# Side-chain substitutions in a minibinder against a squalene cyclase domain protein

The target was a squalene cyclase C-terminal domain-containing protein from Eubacteriales; the sequence used may represent a single domain of it.

Target sequence: MFYHVALLQGVLNSATEKLLLDYYISRAEGIYYVYYKCLGKLPETFASKETSHYLAAVEALADYQQAREKLSFVANWLISNKNECGSWDLGTSVKDGVYFPLADSWRRKELRISDCTERISNLLQKIT

The site combined helical surfaces at the target's N-terminus with neighboring loops and was rich in aromatic and aliphatic side chains. The binder was a helical minibinder of 83 residues.

Starting binder sequence: GREEVKESLKEMVKEMLEEFLEDPDAKFALLLAEALIEAGYSERVVKEFVEIAKDPEKYREKFKDKTIEEIKEYYRSRIRELQ

All structures and binding outcomes reported here were predicted, and none was measured. Each mutant was made from, and compared with, the best design up to that point, called the parent sequence. Substitutions always refer to the binder.

## 1. R60->F

The verdict on R60->F was improved predicted binding. Both side chains at this helix 4 position packed against target Y33. Phenylalanine probably offered the tyrosine ring a better partner than flexible, charged arginine did. The mutant became the parent sequence.

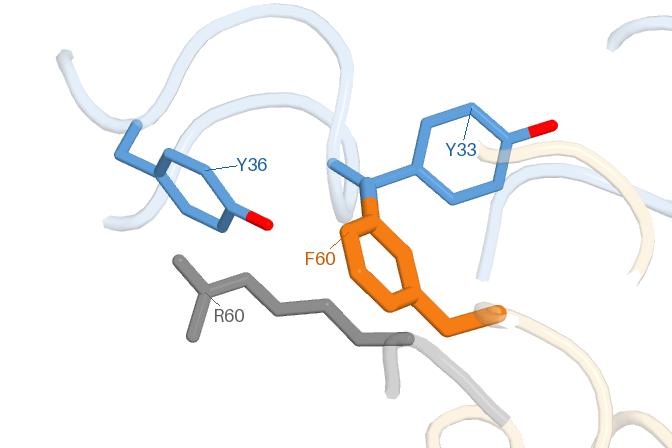
R60->F beside target Y33 and Y36, with the old side chain in gray, the new one in orange and target residues in blue. The close-ups each come from a single predicted structure, whose polar contacts are dashed; some don't hold up in repeat predictions, and the text doesn't count them.

## 2. A29->L

The predicted effect of A29->L on binding was neutral. In helix 2, alanine had only grazed target M1 and H4, whereas leucine packed against H4. Contacts with target Y33 and Y99 also appeared elsewhere, but the additions brought no clear benefit, and the parent sequence was kept.

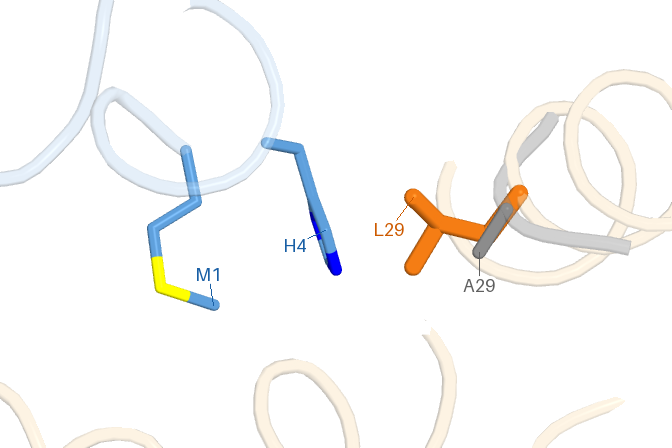
A29->L with target M1 and H4.

## 3. T67->L

The modelled outcome for T67->L, relative to the parent sequence, was a large loss. Threonine, in the loop before helix 5, had rested against target P101, and the mutant could not be placed on the target with confidence. Leucine may have suited this tight junction of loops poorly. It was not retained.

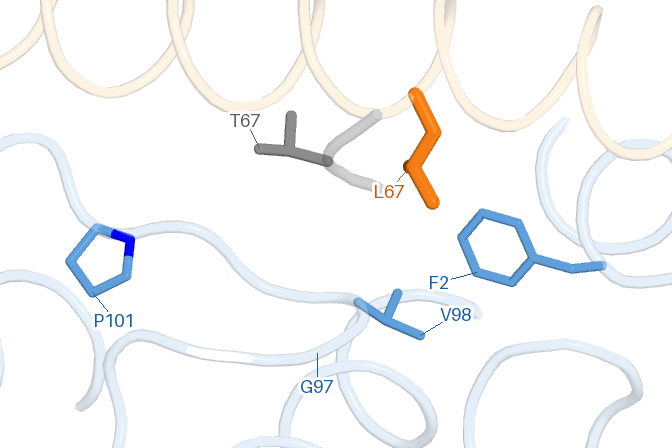
T67->L with target F2, G97, V98 and P101.

## 4. D65->N

Here D65->N kept predicted binding steady. This loop aspartate had no consistent target contact, and asparagine only brushed target V98, suggesting that the charge mattered little. Elsewhere, binder D25 gained a hydrogen bond to target Y32 and binder R76 a salt bridge with target D63. The parent sequence stood.

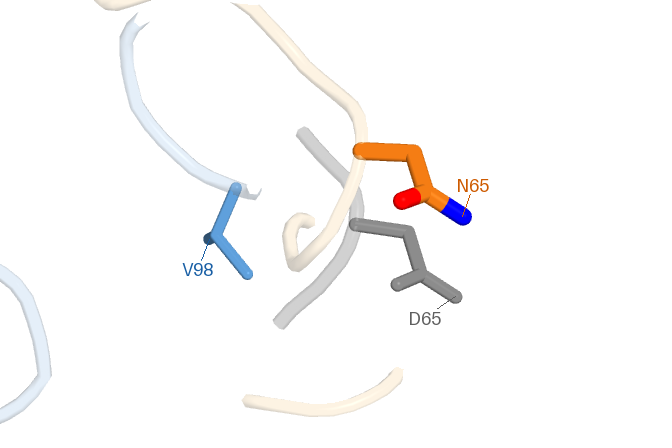
D65->N with target V98.

## 5. Y41->R/Y59->M

Y41->R/Y59->M yielded a much tighter predicted binder. In the loop after helix 2, arginine preserved the tyrosine's packing on target V11 and added a hydrogen bond to its backbone. In helix 4, methionine packed against target Y3, where tyrosine had made no stable contact.

Binder E48, I52 and P56 also gained packing on target L7, M1 and Y33, respectively, while binder L32 left target L8. Either substitution could have driven the improvement, and both entered the parent sequence.

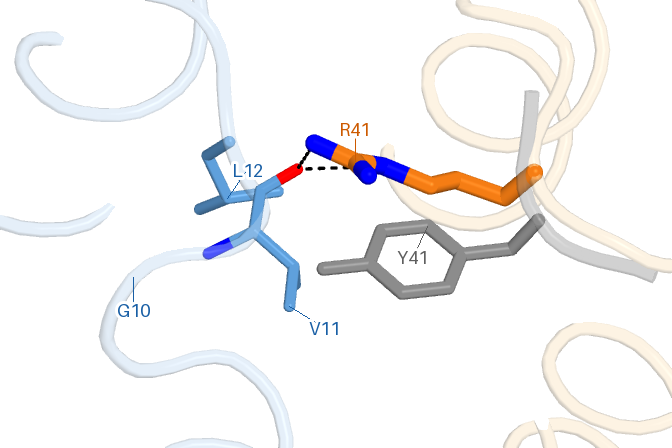
Y41->R with target G10, V11 and L12, the old binder superimposed on the new pose.

## 6. D25->Q/K72->V

As a result of D25->Q/K72->V, predicted affinity fell sharply, and no reliable complex emerged. In helix 2, D25 had formed a hydrogen bond to target Y23 and a salt bridge with target R27. In helix 5, K72 had packed on target F2, bonded to the backbone of target E59 and paired with target D63. Both replacements removed a charge, but their contributions could not be separated. Neither was kept.

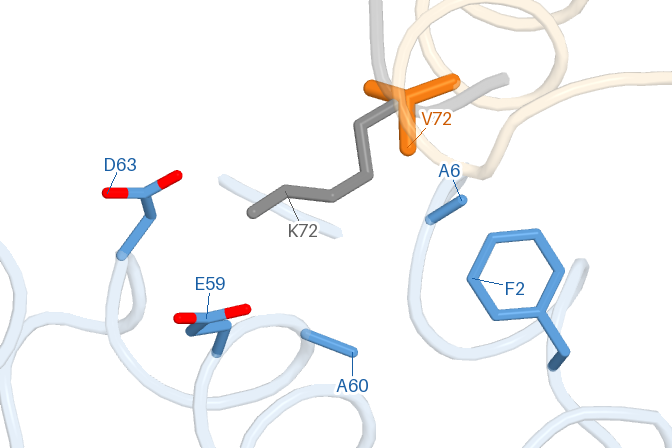
K72->V with target F2, A6, E59, A60 and D63.

## 7. R41->M/M59->L

The verdict on R41->M/M59->L was greatly reduced predicted binding. M41 still packed on target V11 but could not donate arginine's hydrogen bond, while L59 still met target Y3. Binder E48 lost target L7, and binder I52 and P56 lost target M1. The missing bond was a plausible cause, although the change at position 59 may also have contributed. The pair was discarded.

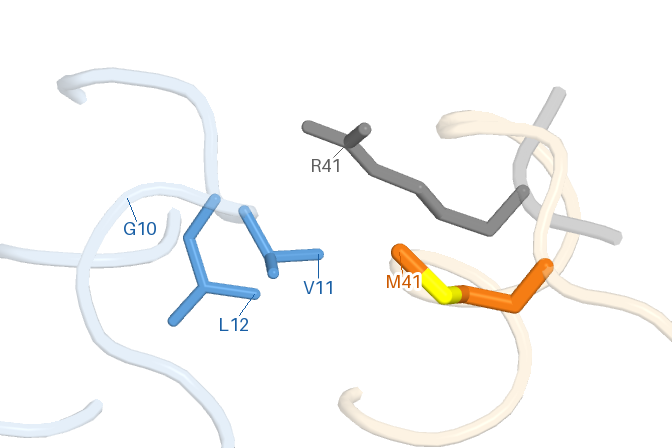
R41->M with target G10, V11 and L12.

## 8. E57->R

The effect of E57->R on modelled binding was strongly negative. The helix 4 glutamate had packed against and hydrogen-bonded to target Y33, which arginine scarcely reached. A carboxylate can accept a bond from a tyrosine hydroxyl, and arginine was presumably a poor substitute. The bond from binder R41 to target V11 also disappeared. E57 was retained.

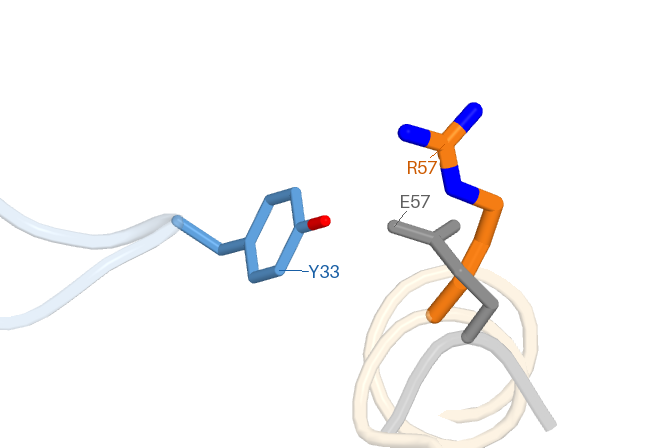
E57->R with target Y33.

## 9. R76->Y

Against the parent sequence, the predicted outcome for R76->Y was a large loss. This helix 5 position exchanged a salt bridge with target D63 for a hydrogen bond to target Q9. The neutral bond apparently did not compensate, and binder R41, E48 and I52 also lost contacts. Arginine stayed.

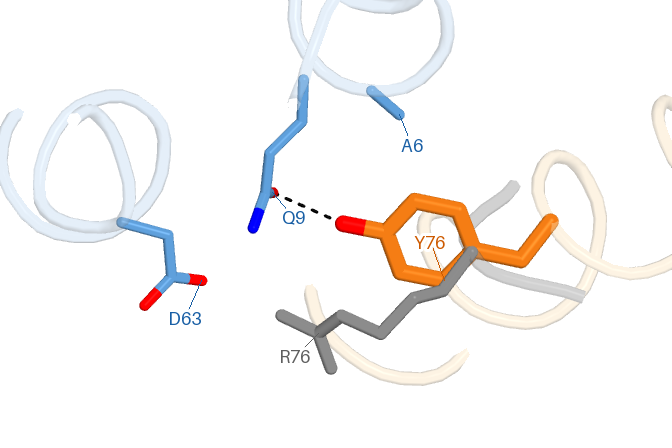
R76->Y with target A6, Q9 and D63.

## 10. I52->N

Here I52->N lowered predicted binding substantially. From helix 3, isoleucine had packed against target M1 and H4, whereas asparagine lay against target Y3. A new backbone hydrogen bond from binder A53 to that tyrosine did not rescue the mutant, which was dropped. The polar amide probably fitted the surface less well than the branched hydrocarbon.

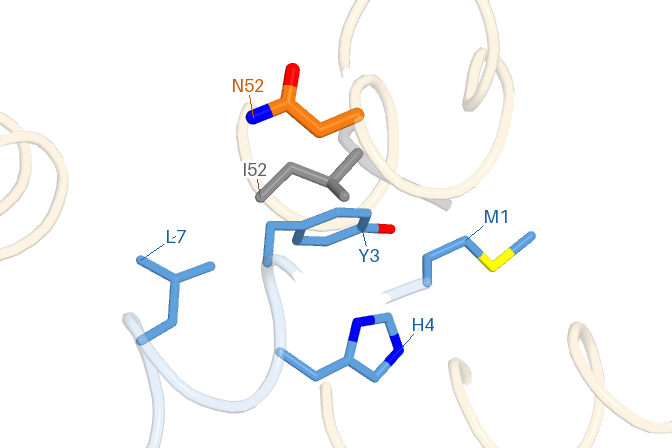
I52->N with target M1, Y3, H4 and L7.

## 11. K72->I

K72->I yielded a far looser binder in the prediction. Isoleucine packed on target F2 and A60 but gave up the backbone hydrogen bond to target E59 and the salt bridge with target D63. Lysine had also lain near the like charge of target K126, yet it seemed the better fit, offering both a nonpolar stem and a charged tip. It was kept.

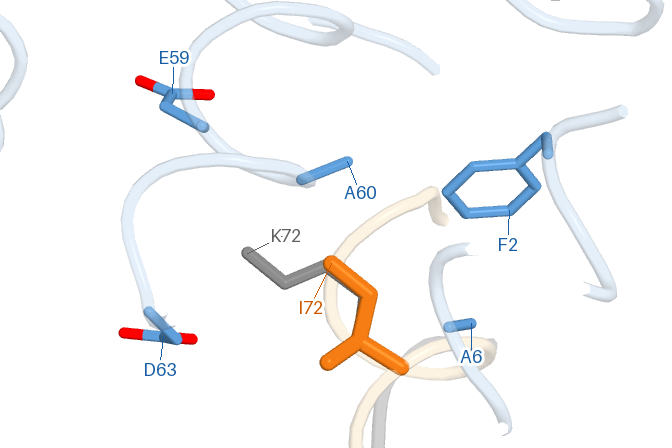
K72->I with target F2, A6, E59, A60 and D63.

## 12. I79->P

As a result of I79->P, expected affinity decreased steeply. Isoleucine had covered target L7 and V11 from the end of helix 5, and the mutant had no dependable binding pose. Proline lacks a backbone amide hydrogen and probably disrupted the helix as well as shrinking the contact. The parent sequence was unchanged.

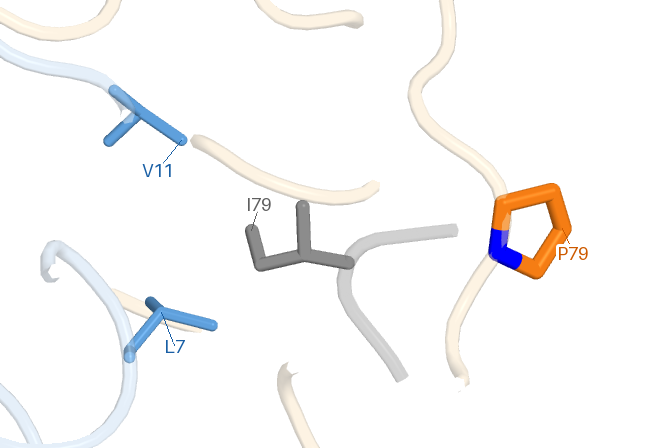
I79->P with target L7 and V11, the mutant superimposed on the earlier design's pose.

## 13. I52->Y

The verdict on I52->Y was much weaker predicted binding. Tyrosine held no consistent target contact in place of isoleucine's packing on target M1 and H4, and binder I68 lost its backbone hydrogen bond with target V98. Together with the asparagine mutant, this suggested a need for a compact aliphatic group. I52 remained.

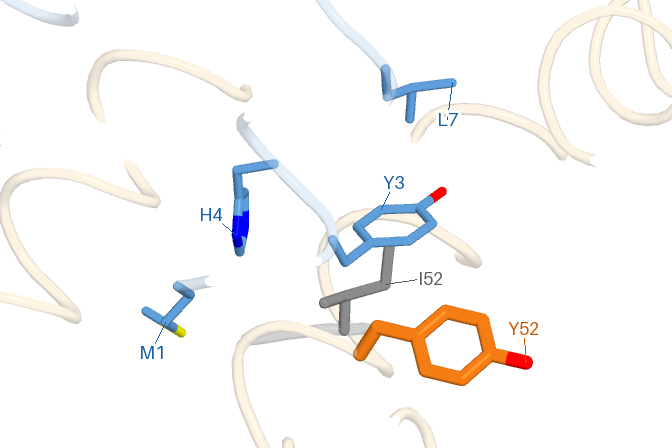
I52->Y with target M1, Y3, H4 and L7.

## 14. A35->E/T67->S

The computed effect of A35->E/T67->S on binding was strongly negative. In helix 2, glutamate extended alanine's contact with target T16 to target L12 and hydrogen-bonded to target N13 and T16. Serine lost threonine's packing on target P101 and only skimmed target V98. Binder R41, E48 and I52 also lost contacts. Despite the new bonds the pair was rejected, and neither substitution could be blamed alone.

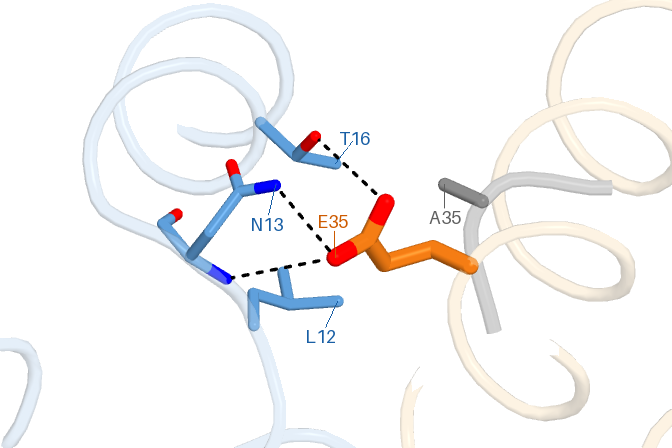
A35->E with target L12, N13 and T16.

## 15. R41->L

The predicted outcome for R41->L, compared with the parent sequence, was a loss. Leucine made only marginal contact with target V11 and no hydrogen bond. The binder shifted, and its I52 left target M1 and H4. This single substitution supported the inference that arginine's reach and hydrogen bonding helped position the binder. R41 was kept.

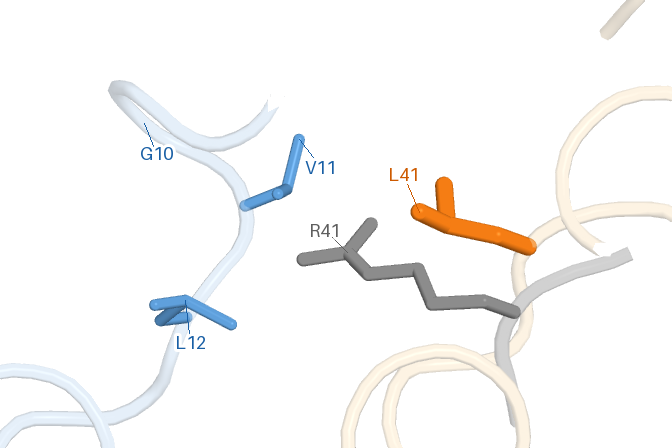
R41->L with target G10, V11 and L12.

## 16. I68->W/I79->L

Here I68->W/I79->L lowered modelled binding considerably. At the start of helix 5, I68 had nestled among target F2, A56, V98 and Y99 and formed a backbone hydrogen bond with V98. Tryptophan lost that bond and packed on target Y3, A60 and Y99, perhaps because it was too large for the original niche. L79 kept target L7 but lost target V11. The effects were not separable, and both isoleucines stayed.

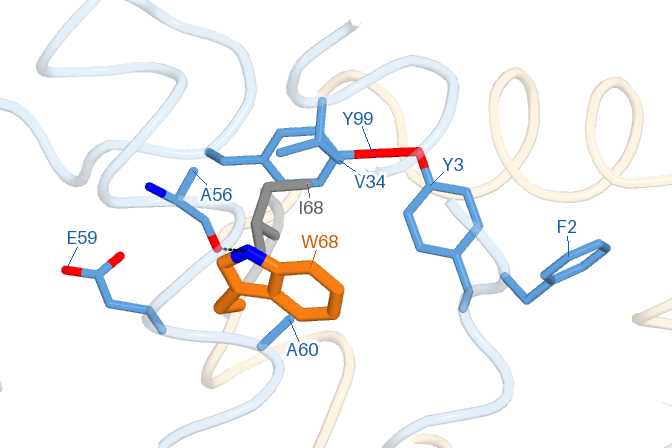
I68->W with target F2, Y3, V34, A56, E59, A60 and Y99.

## 17. F60->I

F60->I yielded a looser predicted binder and was not adopted. Isoleucine still packed on target Y33, but binder E57 lost its hydrogen bond to that residue. Phenylalanine had now outperformed both arginine and isoleucine, suggesting that the flat aromatic ring mattered beyond its hydrophobicity.

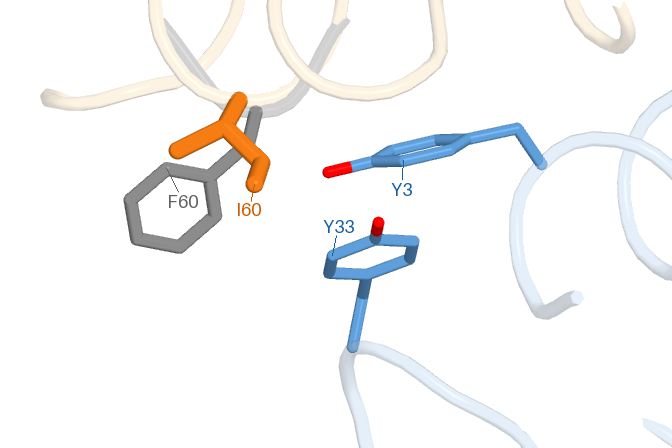
F60->I with target Y3 and Y33.

## 18. F49->V

As a result of F49->V, predicted affinity increased greatly. Both residues at this helix 3 position packed on target H4 and L8 and bonded to H4 through their own backbone, so the local contacts did not explain the gain.

The smaller side chain may have let helix 2 settle closer: binder P24 gained a backbone hydrogen bond to target Y23, and binder F28 and L36 reached target Y24 and L12, respectively. Binder K72 lost its bond to target E59 but also moved away from target K126. The mutant became the parent sequence.

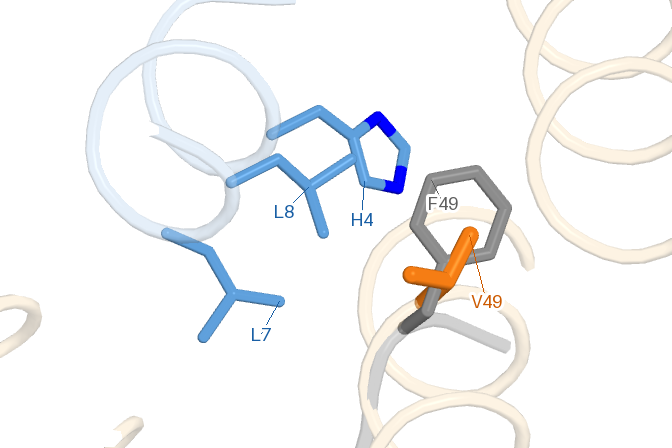
F49->V with target H4, L7 and L8.

## 19. L36->I

The verdict on L36->I was severely reduced predicted binding. Leucine in helix 2 had packed against target L12, whereas the mutant gave no credible pose. Isoleucine has the same volume but branches nearer the backbone, which may have disturbed the packing or the helix. Leucine was retained.

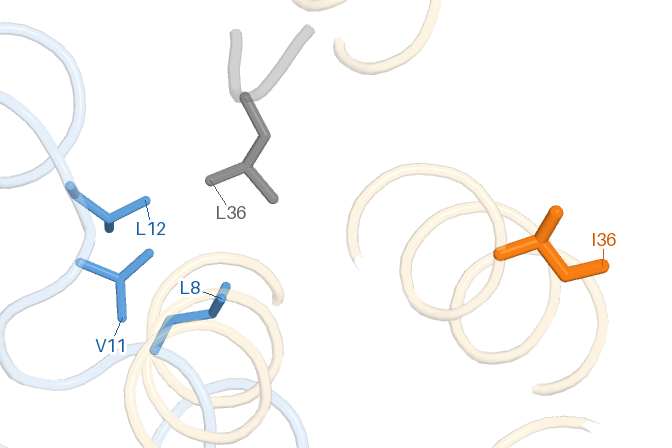
L36->I with target L8, V11 and L12, the mutant superimposed on the earlier design's pose.

## What the predictions favored at this target

The best design carried Y41->R/F49->V/Y59->M/R60->F. Its interface was modelled with confidence, and it was predicted to bind far better than the starting design.

Final binder sequence: GREEVKESLKEMVKEMLEEFLEDPDAKFALLLAEALIEAGRSERVVKEVVEIAKDPEKMFEKFKDKTIEEIKEYYRSRIRELQ

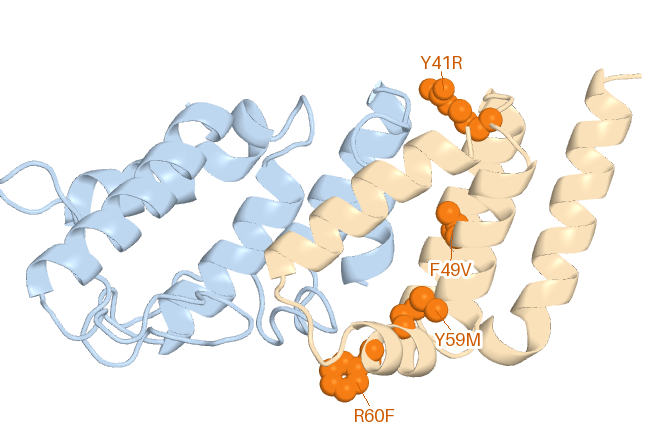
The final complex, with the target in pale blue, the binder in pale orange and side chains that differ from the start as orange spheres.

The predictions favored a broad nonpolar interface with closely matched side chains. Binder F28, L32 and L36 covered the target's leucine-rich patch of L8, L12, L19 and L20. Compact aliphatic residues at binder positions 49 and 52 suited target H4 and its neighbors. Binder M59, F63, I68, I71, Y75 and I79 enclosed target F2, Y3 and L7, although several of these positions were never varied alone. An aromatic ring was preferred at binder position 60, against target Y33.

Among polar residues, the predictions favored binder R41 bonding to the backbone of target V11, alongside binder D25 paired with target R27 and binder T67 against target P101. Binder E57, K72 and R76 were also better left in place, although their side-chain bonds were not evident in the final model.

The changes to avoid, by prediction, were leucine at binder positions 41 or 67, polar or bulky residues at 52, charge reversal at 57, loss of positive charge at 72 or 76, proline at 79 and isoleucine at 36 or 60. Additional contacts alone did not ensure better predicted binding, and one of the large gains came from making a side chain smaller.